# Sequence and contact changes in a minibinder against a GlyGly-CTERM domain-containing protein

The target is a GlyGly-CTERM domain-containing protein from Gammaproteobacteria.

Target sequence: MKLLLSVLLFFSTVSLSAEQPISTTTEQRGSEQSEAMSDTSEWVSAQSYSTDVWFHRLELELSGDINNNGFYHQLYLKFDADTNRSSQPVWAEFSLQRPGRAEQLFHISSIFTLYRQSRNDWFAIDTTLEENYPTDYYDLIIRLYDANSGWLVAEISGYDELILADLPLEDYRRDQQVLTVVESYGGSLGVFALFGLSLLLWRQTITRCK

Starting binder sequence: QIRLEFDDGFRMEYSNGIIRMVIEYRRPGRRRSRRRRRRRRRRRRRRMRRKMKEFMRRVRRLKRRQ

Folding the sequences together gives this model.
Amino acid sequence: MKLLLSVLLFFSTVSLSAEQPISTTTEQRGSEQSEAMSDTSEWVSAQSYSTDVWFHRLELELSGDINNNGFYHQLYLKFDADTNRSSQPVWAEFSLQRPGRAEQLFHISSIFTLYRQSRNDWFAIDTTLEENYPTDYYDLIIRLYDANSGWLVAEISGYDELILADLPLEDYRRDQQVLTVVESYGGSLGVFALFGLSLLLWRQTITRCK
Amino acid sequence: QIRLEFDDGFRMEYSNGIIRMVIEYRRPGRRRSRRRRRRRRRRRRRRMRRKMKEFMRRVRRLKRRQ
């Protein structure tokens, strides 16, 4: 009984690691304003009576690979979404997901307006992954919600488009690391020596504890 | 600088340490059946994954020369 409780407490403490993903996101949006270039709200096709929202352009930039390991700690995402309505206020949710892991919401946008067939109503985020984003390939997920109803009106992810799939990302702190002692991506002789040394030291601590 | 351009409006570029990817769709067509959409997505995903791997190989090769 007491031994079983001790084991459970040990496992509980290990699982309580507080690794919160930390990121910083800034928003940008098109400033098309009142320029009459896109005053097409009067010309509504039969399809415009539906509430469909869709993405017609995506741009993604990955930057900030300090240790030159092929993984980036900064991303810039710009998209242009269209609506069948003359105008539609929405907000966006942005998430990153590693294979086999839960989605990690990293930003909820301010409200912005989609216009029918305007190319100047783009929305963009510039995100820096600060802490607790392990070096991995991530899928990016974008969800748009109607600001009046709260209903999801559009979603796009790496399942739909490869531009959002398998993005090589890591946090800023990992991007500053030049060498890893335990795990090697370079496959050097030094990595094997360090692993072997660790095993030898571990053996020494176990062999004569008394 | 590395630039790759593909038939379906997808472009990939590497310049000045930045990977830039752009995709632009023409007007969406009629909705298709759910099963047909899944098959088309799988074929597209497989094709694009190969193109992405080639692009990343070229980026890594360029970084080694710097």

All structures here are modelled, and the direction of every binding change is a computational prediction that no measurement has confirmed.

## The G17 loop and the pairing strand

The first round combines G17N + R45E. In the starting binder, loop residue G17 lies near the target's L62, S63 and Y72, while helix residue R45 hydrogen-bonds to the backbone of target G158. Binding to the target after G17N + R45E is predicted to be unchanged, tentatively, so the starting design remains the parent. N17 gains a hydrogen bond to the backbone of D65, but E45 only sits near L162. One polar contact may simply replace another.

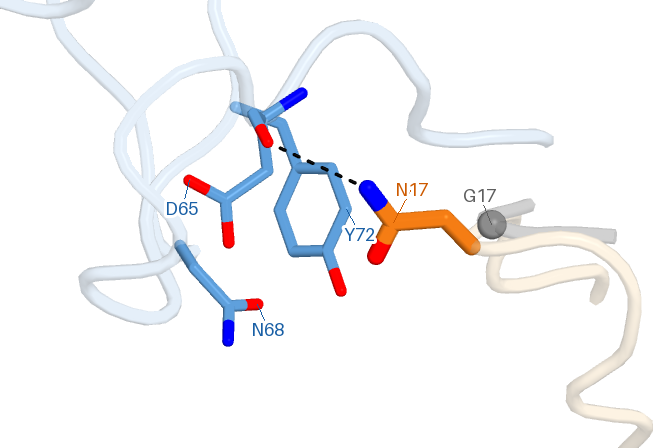
Close-up of G17N, with the old side chain in gray, the new one in orange and target residues D65, N68 and Y72 in blue. These views use one predicted model apiece and draw its polar contacts as dashes; a bond that most other predictions lack is treated as absent in the text.

The next round tests R20K + I23V + R41H. On the binder's third strand, R20 forms salt bridges with target E59 and E61, and I23 pairs with the L58 backbone while packing against L58 and I163. On the helix, R41 packs against Y159 and pairs with D160. The prediction is that R20K + I23V + R41H may render the binder about as potent as the parent, which is retained. K20 keeps only packing on E61, V23 keeps every I23 contact, and H41 merely approaches D160. The contacts do not explain why the lost salt bridges cost so little.

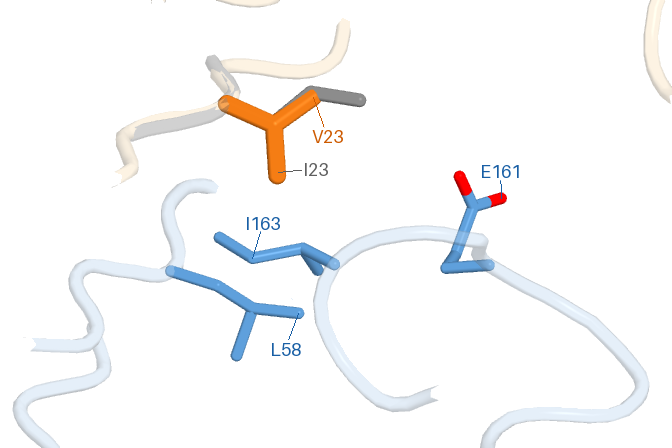
Close-up of I23V, with the old side chain in gray, the new one in orange and target residues L58, E161 and I163 in blue.

## The turn after the strand and the helix end

Y25M + R37Y follows. Y25, in the loop after the strand, packs against target F55, H56 and E161, with a backbone pairing to H56 and a hydrogen bond to E161. Helix residue R37 has no steady target contact. Y25M + R37Y is predicted to leave the binder a stronger binder than the parent, and both substitutions are carried forward. M25 gives up the E161 hydrogen bond but also packs against R57, L58 and I156. A nonpolar side chain plausibly suits this largely hydrophobic patch, though the pair was not separated and Y37 itself makes no steady contact.

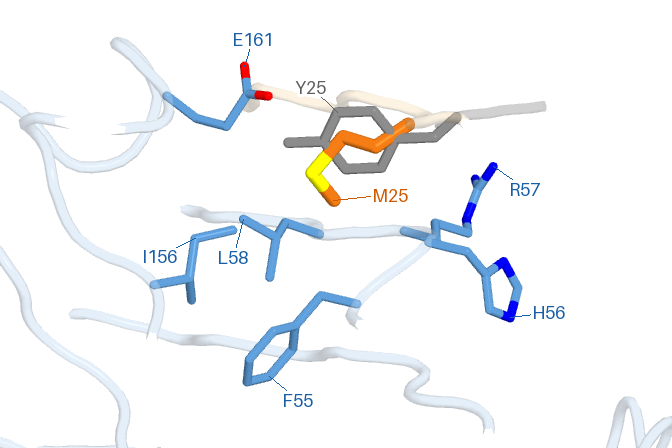
Close-up of Y25M, with the old side chain in gray, the new one in orange and target residues F55, H56, R57, L58, I156 and E161 in blue.

K63A addresses the far end of the helix. K63 forms a salt bridge with target D65, packs on N68 and hydrogen-bonds to Y72. Bearing the K63A substitution, the binder is predicted to bind the target more strongly, and A63 enters the parent. The small side chain only lies near D65 and N68, so the local contacts do not explain the gain. Elsewhere, F10 now packs on L162 and R60 hydrogen-bonds to Y137, which may compensate.

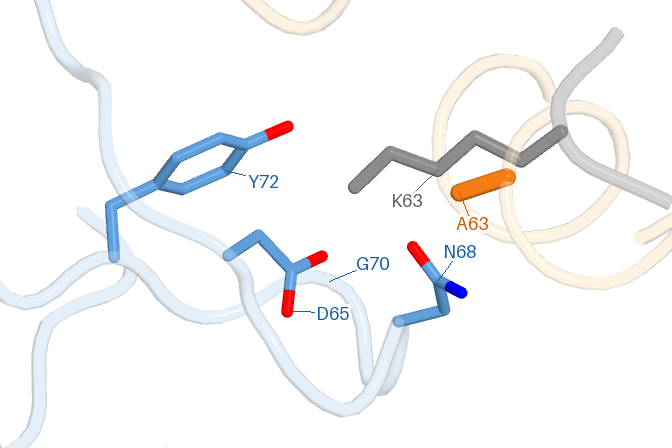
Close-up of K63A, with the old side chain in gray, the new one in orange and target residues D65, N68, G70 and Y72 in blue.

The next round joins R26P + P28T + R40E. In the loop, R26 has no steady target contact and P28 packs on target W54; R40, on the helix, also touches nothing steadily. Binding to the target after R26P + P28T + R40E is predicted to be improved, tentatively, and all three substitutions join the parent. P26 and T28 sit only loosely by W54, and E40 remains without a steady contact. The neighbouring R27, however, now hydrogen-bonds to H56 and forms a salt bridge with D82. That charge pairing may contribute, but no single substitution can be credited.

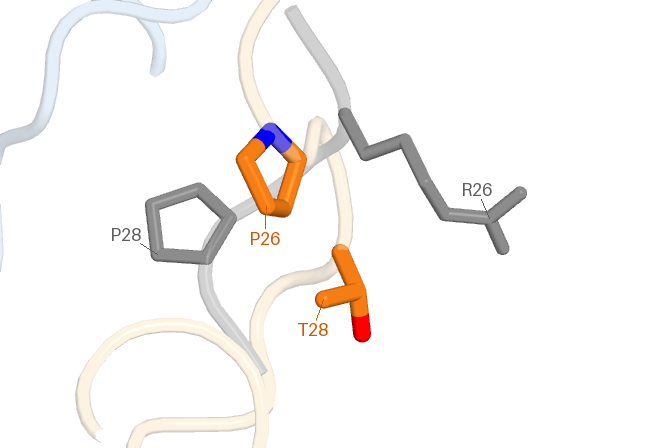
Close-up of R26P and P28T, with the old side chains in gray, laid onto the new pose, the new ones in orange, and no target residue close enough to be drawn.

## R27, F10 and the strand core

F10M + R27D changes two contacting residues. F10, on the second strand, packs on target L162 and I163. R27 pairs with D82, packs on H56 and D82, and hydrogen-bonds to H56 and the S118 backbone; its own backbone also bonds to W54. The prediction is that F10M + R27D may render the binder far less potent than the parent, which stays in place. M10 retains only I163, and D27 loses all steady contact. Replacing a positive charge with a negative one near D82 is a likely factor, although the two effects are mixed here.

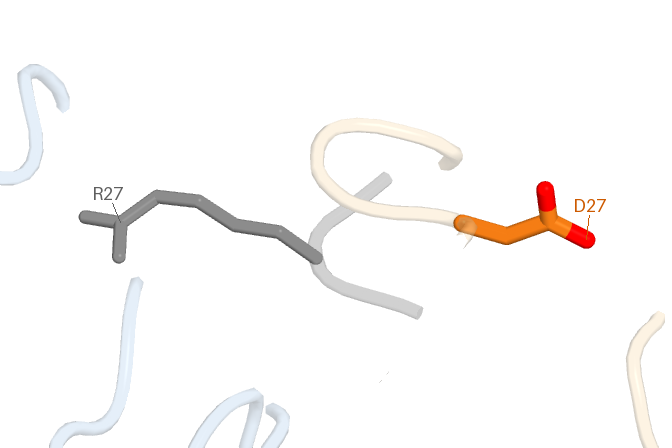
Close-up of R27D, with the old side chain in gray, laid onto the new pose, the new one in orange, and no target residue close enough to be drawn.

I19V shortens a side chain on the third strand. I19 pairs with the backbone of target L62 and packs on L62 and Y72. I19V is predicted to leave the binder an equally good binder, and the parent does not change. V19 keeps the backbone pairing and the packing on Y72 but loses the packing on L62. The two side chains are similar enough in size and polarity that the loss may be tolerable.

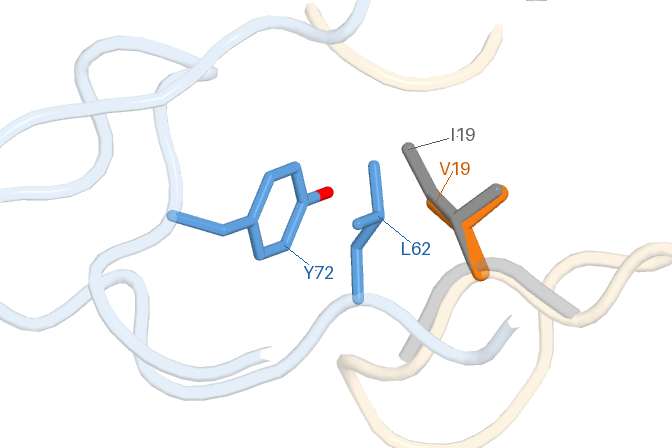
Close-up of I19V, with the old side chain in gray, the new one in orange and target residues L62 and Y72 in blue.

I23V, previously tested in a group, is now made alone. I23 pairs with the L58 backbone and packs on target L58 and I163. Bearing the I23V substitution, the binder is predicted to bind the target far less strongly, and I23 is kept. V23 makes the same direct contacts, so these do not explain the drop. More distant contacts disappear, including F10 on L162 and the R34 salt bridge with D52. The earlier group showed no such penalty, which suggests that the effect depends on the surrounding sequence.

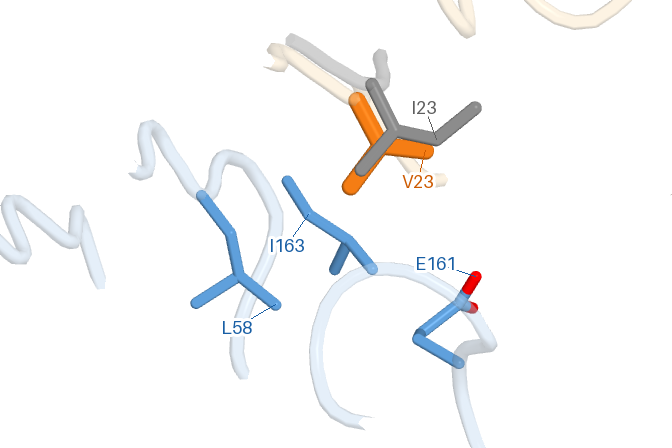
Close-up of I23V made alone, with the old side chain in gray, the new one in orange and target residues L58, E161 and I163 in blue.

R27D is also made alone. The parent's R27 has the same contacts with W54, H56, D82 and S118 described above. Binding to the target after R27D is predicted to be reduced, tentatively, and the parent keeps its arginine. D27 retains a hydrogen bond to W54 but loses the salt bridge with D82 and the contacts with H56 and S118. Like charges at D27 and D82 probably disfavor this exchange.

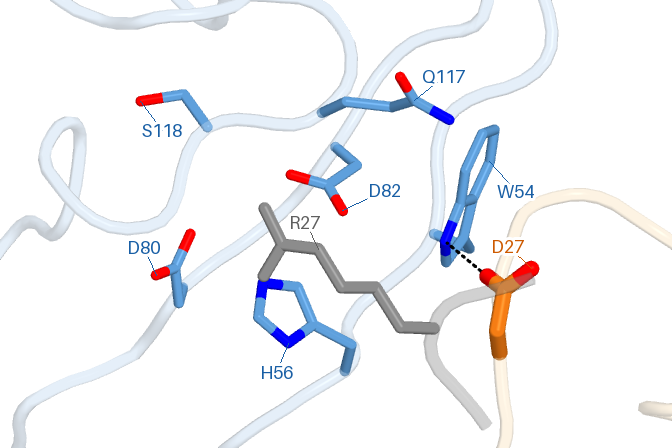
Close-up of R27D made alone, with the old side chain in gray, the new one in orange and target residues W54, H56, D80, D82, Q117 and S118 in blue.

## The surfaces facing L162 and E161

M52L exchanges one nonpolar helix residue for another. M52 packs on target L162. The prediction is that M52L may render the binder less potent than the parent, so M52 remains. L52 still packs on L162, and no other contact changes, leaving the result unexplained by the contacts.

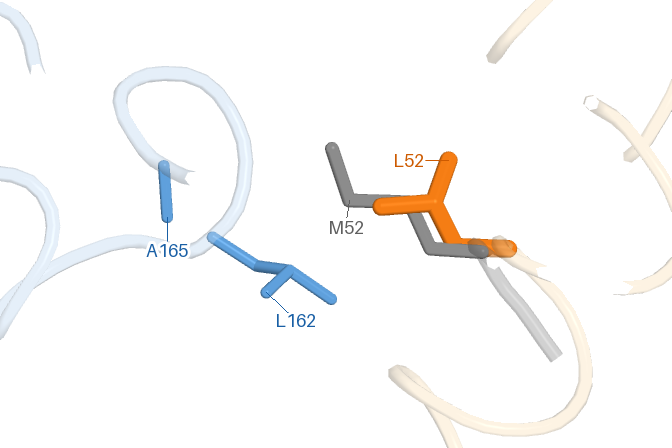
Close-up of M52L, with the old side chain in gray, the new one in orange and target residues L162 and A165 in blue.

F10S returns to the second strand, where F10 packs on target L162 and I163. F10S is predicted to leave the binder a much weaker binder, and the parent is unchanged. S10 only skims the two hydrophobic residues. F6 and M12 newly pack on L162, evidently without making up the difference. A small polar side chain is probably a poor substitute for an aromatic one against this greasy surface.

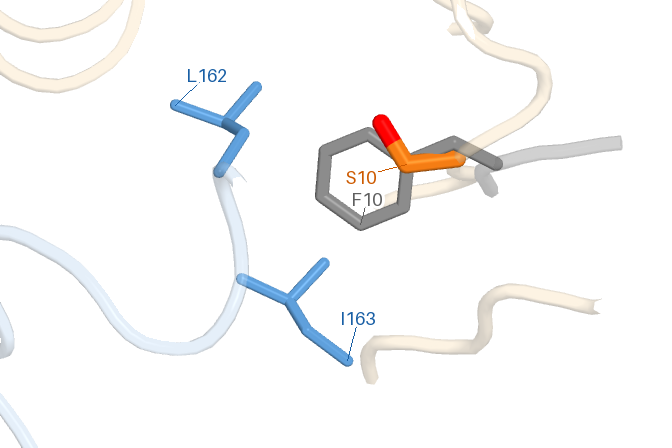
Close-up of F10S, with the old side chain in gray, the new one in orange and target residues L162 and I163 in blue.

R41N removes a charge from the helix. In the current parent, R41 forms a salt bridge with target E161. Bearing the R41N substitution, the binder is predicted to bind the target less strongly, and R41 is retained. N41 has no steady contact, and Y37 also loses its hydrogen bond to E161. Uncharged asparagine cannot replace the salt bridge, a likely part of the loss.

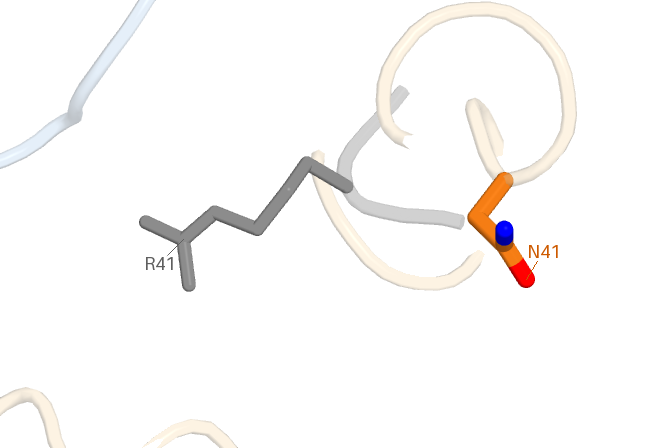
Close-up of R41N, with the old side chain in gray, laid onto the new pose, the new one in orange, and no target residue close enough to be drawn.

## The third strand and the helix terminus

R20I + I23T + R64K spans both regions. R20 packs on and pairs with target E61, I23 has its usual contacts with L58 and I163, and R64, near the helix end, lies close to N68. Binding to the target after R20I + I23T + R64K is predicted to be greatly reduced, tentatively, and the parent stands. I20 still packs on E61 but loses the salt bridge, T23 keeps the contacts of I23, and K64 has none that is steady. Losing a charge opposite E61 may hurt, but the three contributions cannot be separated.

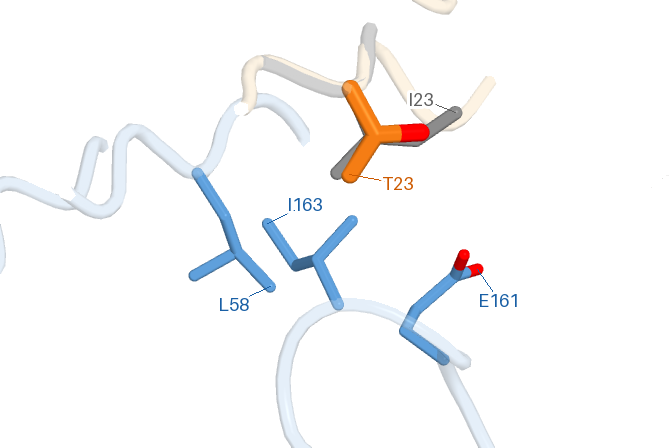
Close-up of I23T, with the old side chain in gray, the new one in orange and target residues L58, E161 and I163 in blue.

I19V + I23V shortens both strand residues, I19 against target L62 and Y72 and I23 against L58 and I163. The prediction is that I19V + I23V may render the binder far less potent than the parent, which is kept. Both valines preserve their backbone pairings, and only the packing of residue 19 on L62 is lost locally. Since I19V alone is neutral and I23V alone is strongly unfavorable, position 23 probably accounts for much of the drop.

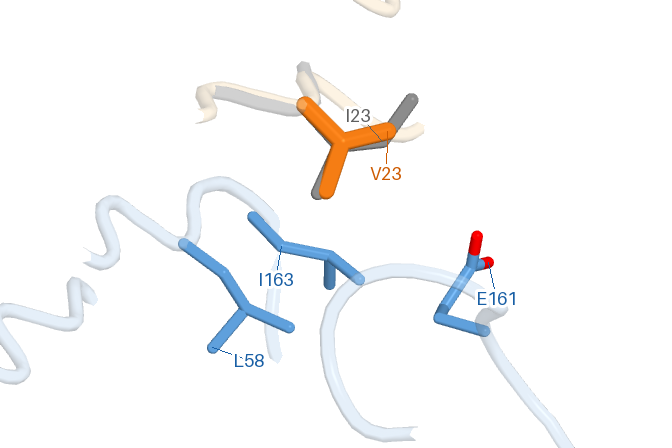
Close-up of I23V from the I19V + I23V pair, with the old side chain in gray, the new one in orange and target residues L58, E161 and I163 in blue.

I19V + I23V + R27D adds the loop change to that pair. The parent's I19 and I23 line the target strand, while R27 reaches W54, H56, D82 and S118. I19V + I23V + R27D is predicted to leave the binder a much weaker binder, so none is adopted. The valines behave as before, and D27 has no steady contact. The lost charge pairing with D82 likely adds to the strand's problem.

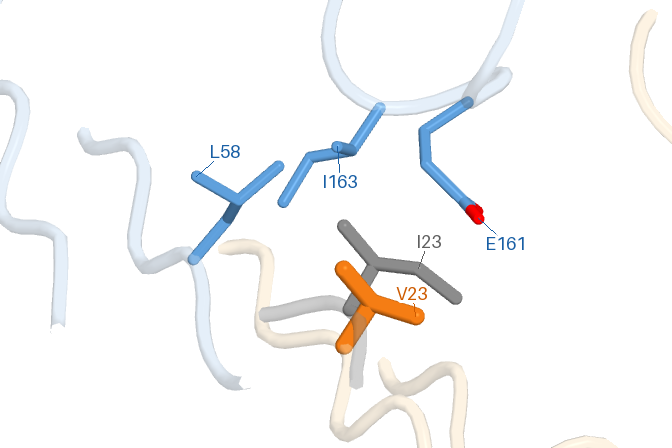
Close-up of I23V from the I19V + I23V + R27D group, with the old side chain in gray, laid onto the new pose, the new one in orange and target residues L58, E161 and I163 in blue.

I18W enlarges a residue at the start of the third strand, where I18 packs on target S63. Bearing the I18W substitution, the binder is predicted to bind the target far less strongly, and I18 stays. W18 packs on both E61 and S63, yet I19 loses L62 and R34 loses D52 and W54. A bulky aromatic side chain may be poorly matched to these polar neighbours.

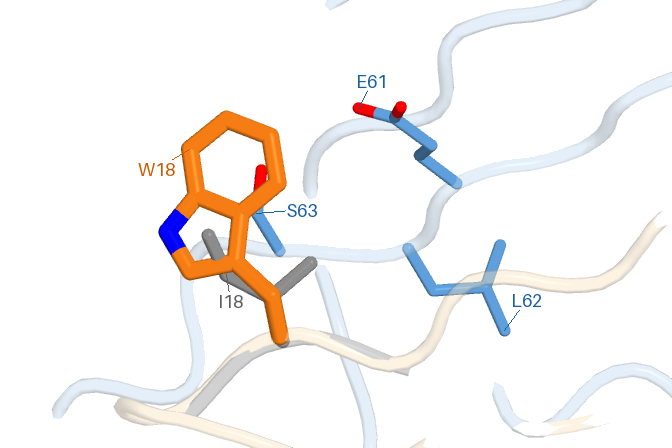
Close-up of I18W, with the old side chain in gray, the new one in orange and target residues E61, L62 and S63 in blue.

A63P + R64K + Q66N alters the helix terminus. A63 lies near target D65 and N68, and R64 and Q66 both lie near N68. Binding to the target after A63P + R64K + Q66N is predicted to be greatly reduced, tentatively, and the parent is retained. P63 loses its contacts, K64 packs on N68, and N66 stays close to N68. Proline generally disfavors helices, a plausible cause, though the group does not isolate it.

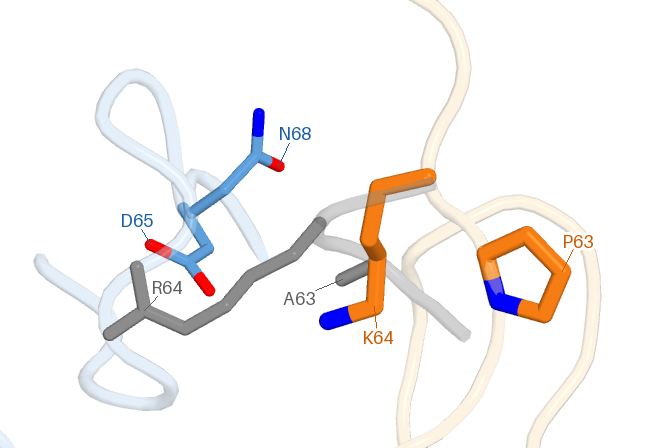
Close-up of A63P and R64K, with the old side chains in gray, laid onto the new pose, the new ones in orange and target residues D65 and N68 in blue.

## The final design

The best design is the parent that emerged from R26P + P28T + R40E. It also carries Y25M, R37Y and K63A, and its predicted binding is far better than that of the starting binder.

Final binder sequence: QIRLEFDDGFRMEYSNGIIRMVIEMPRTGRRRSRRRYRRERRRRRRRMRRKMKEFMRRVRRLARRQ

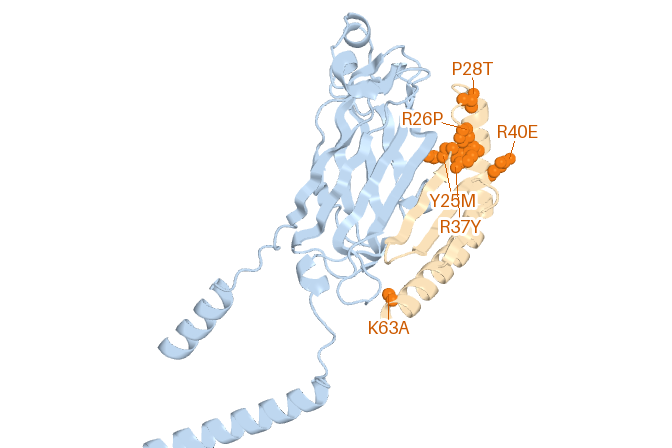
The whole final complex, with the target in pale blue, the binder in pale orange and the side chains that differ from the start as orange spheres.

## What this target wants from a binder

The predictions favor a binder strand that pairs with the target backbone from H56 to L62. Position 23 calls for isoleucine: valine alone is strongly unfavorable in the later parent, although it was neutral within an early group. Position 19 tolerates valine, whereas tryptophan at position 18 is best avoided.

Against L162 and I163, position 10 favors a large hydrophobic side chain. Serine is strongly unfavorable, and methionine was tested only alongside R27D. M52 is preferred over leucine, for reasons the contacts leave open. Methionine at position 25 suits the patch around F55, L58 and I156, though its benefit was seen only together with R37Y.

Positive charge is favored where the target is acidic. R27 answers D82, and aspartate there is unfavorable even on its own. R41 answers E161, and asparagine is unfavorable, although histidine was neutral in an early group. R20 faces E61, but its own contribution is unresolved.

More charge is not always better: at position 63, alanine is favored over lysine despite a lost salt bridge. Proline there is a risk, seen only in combination.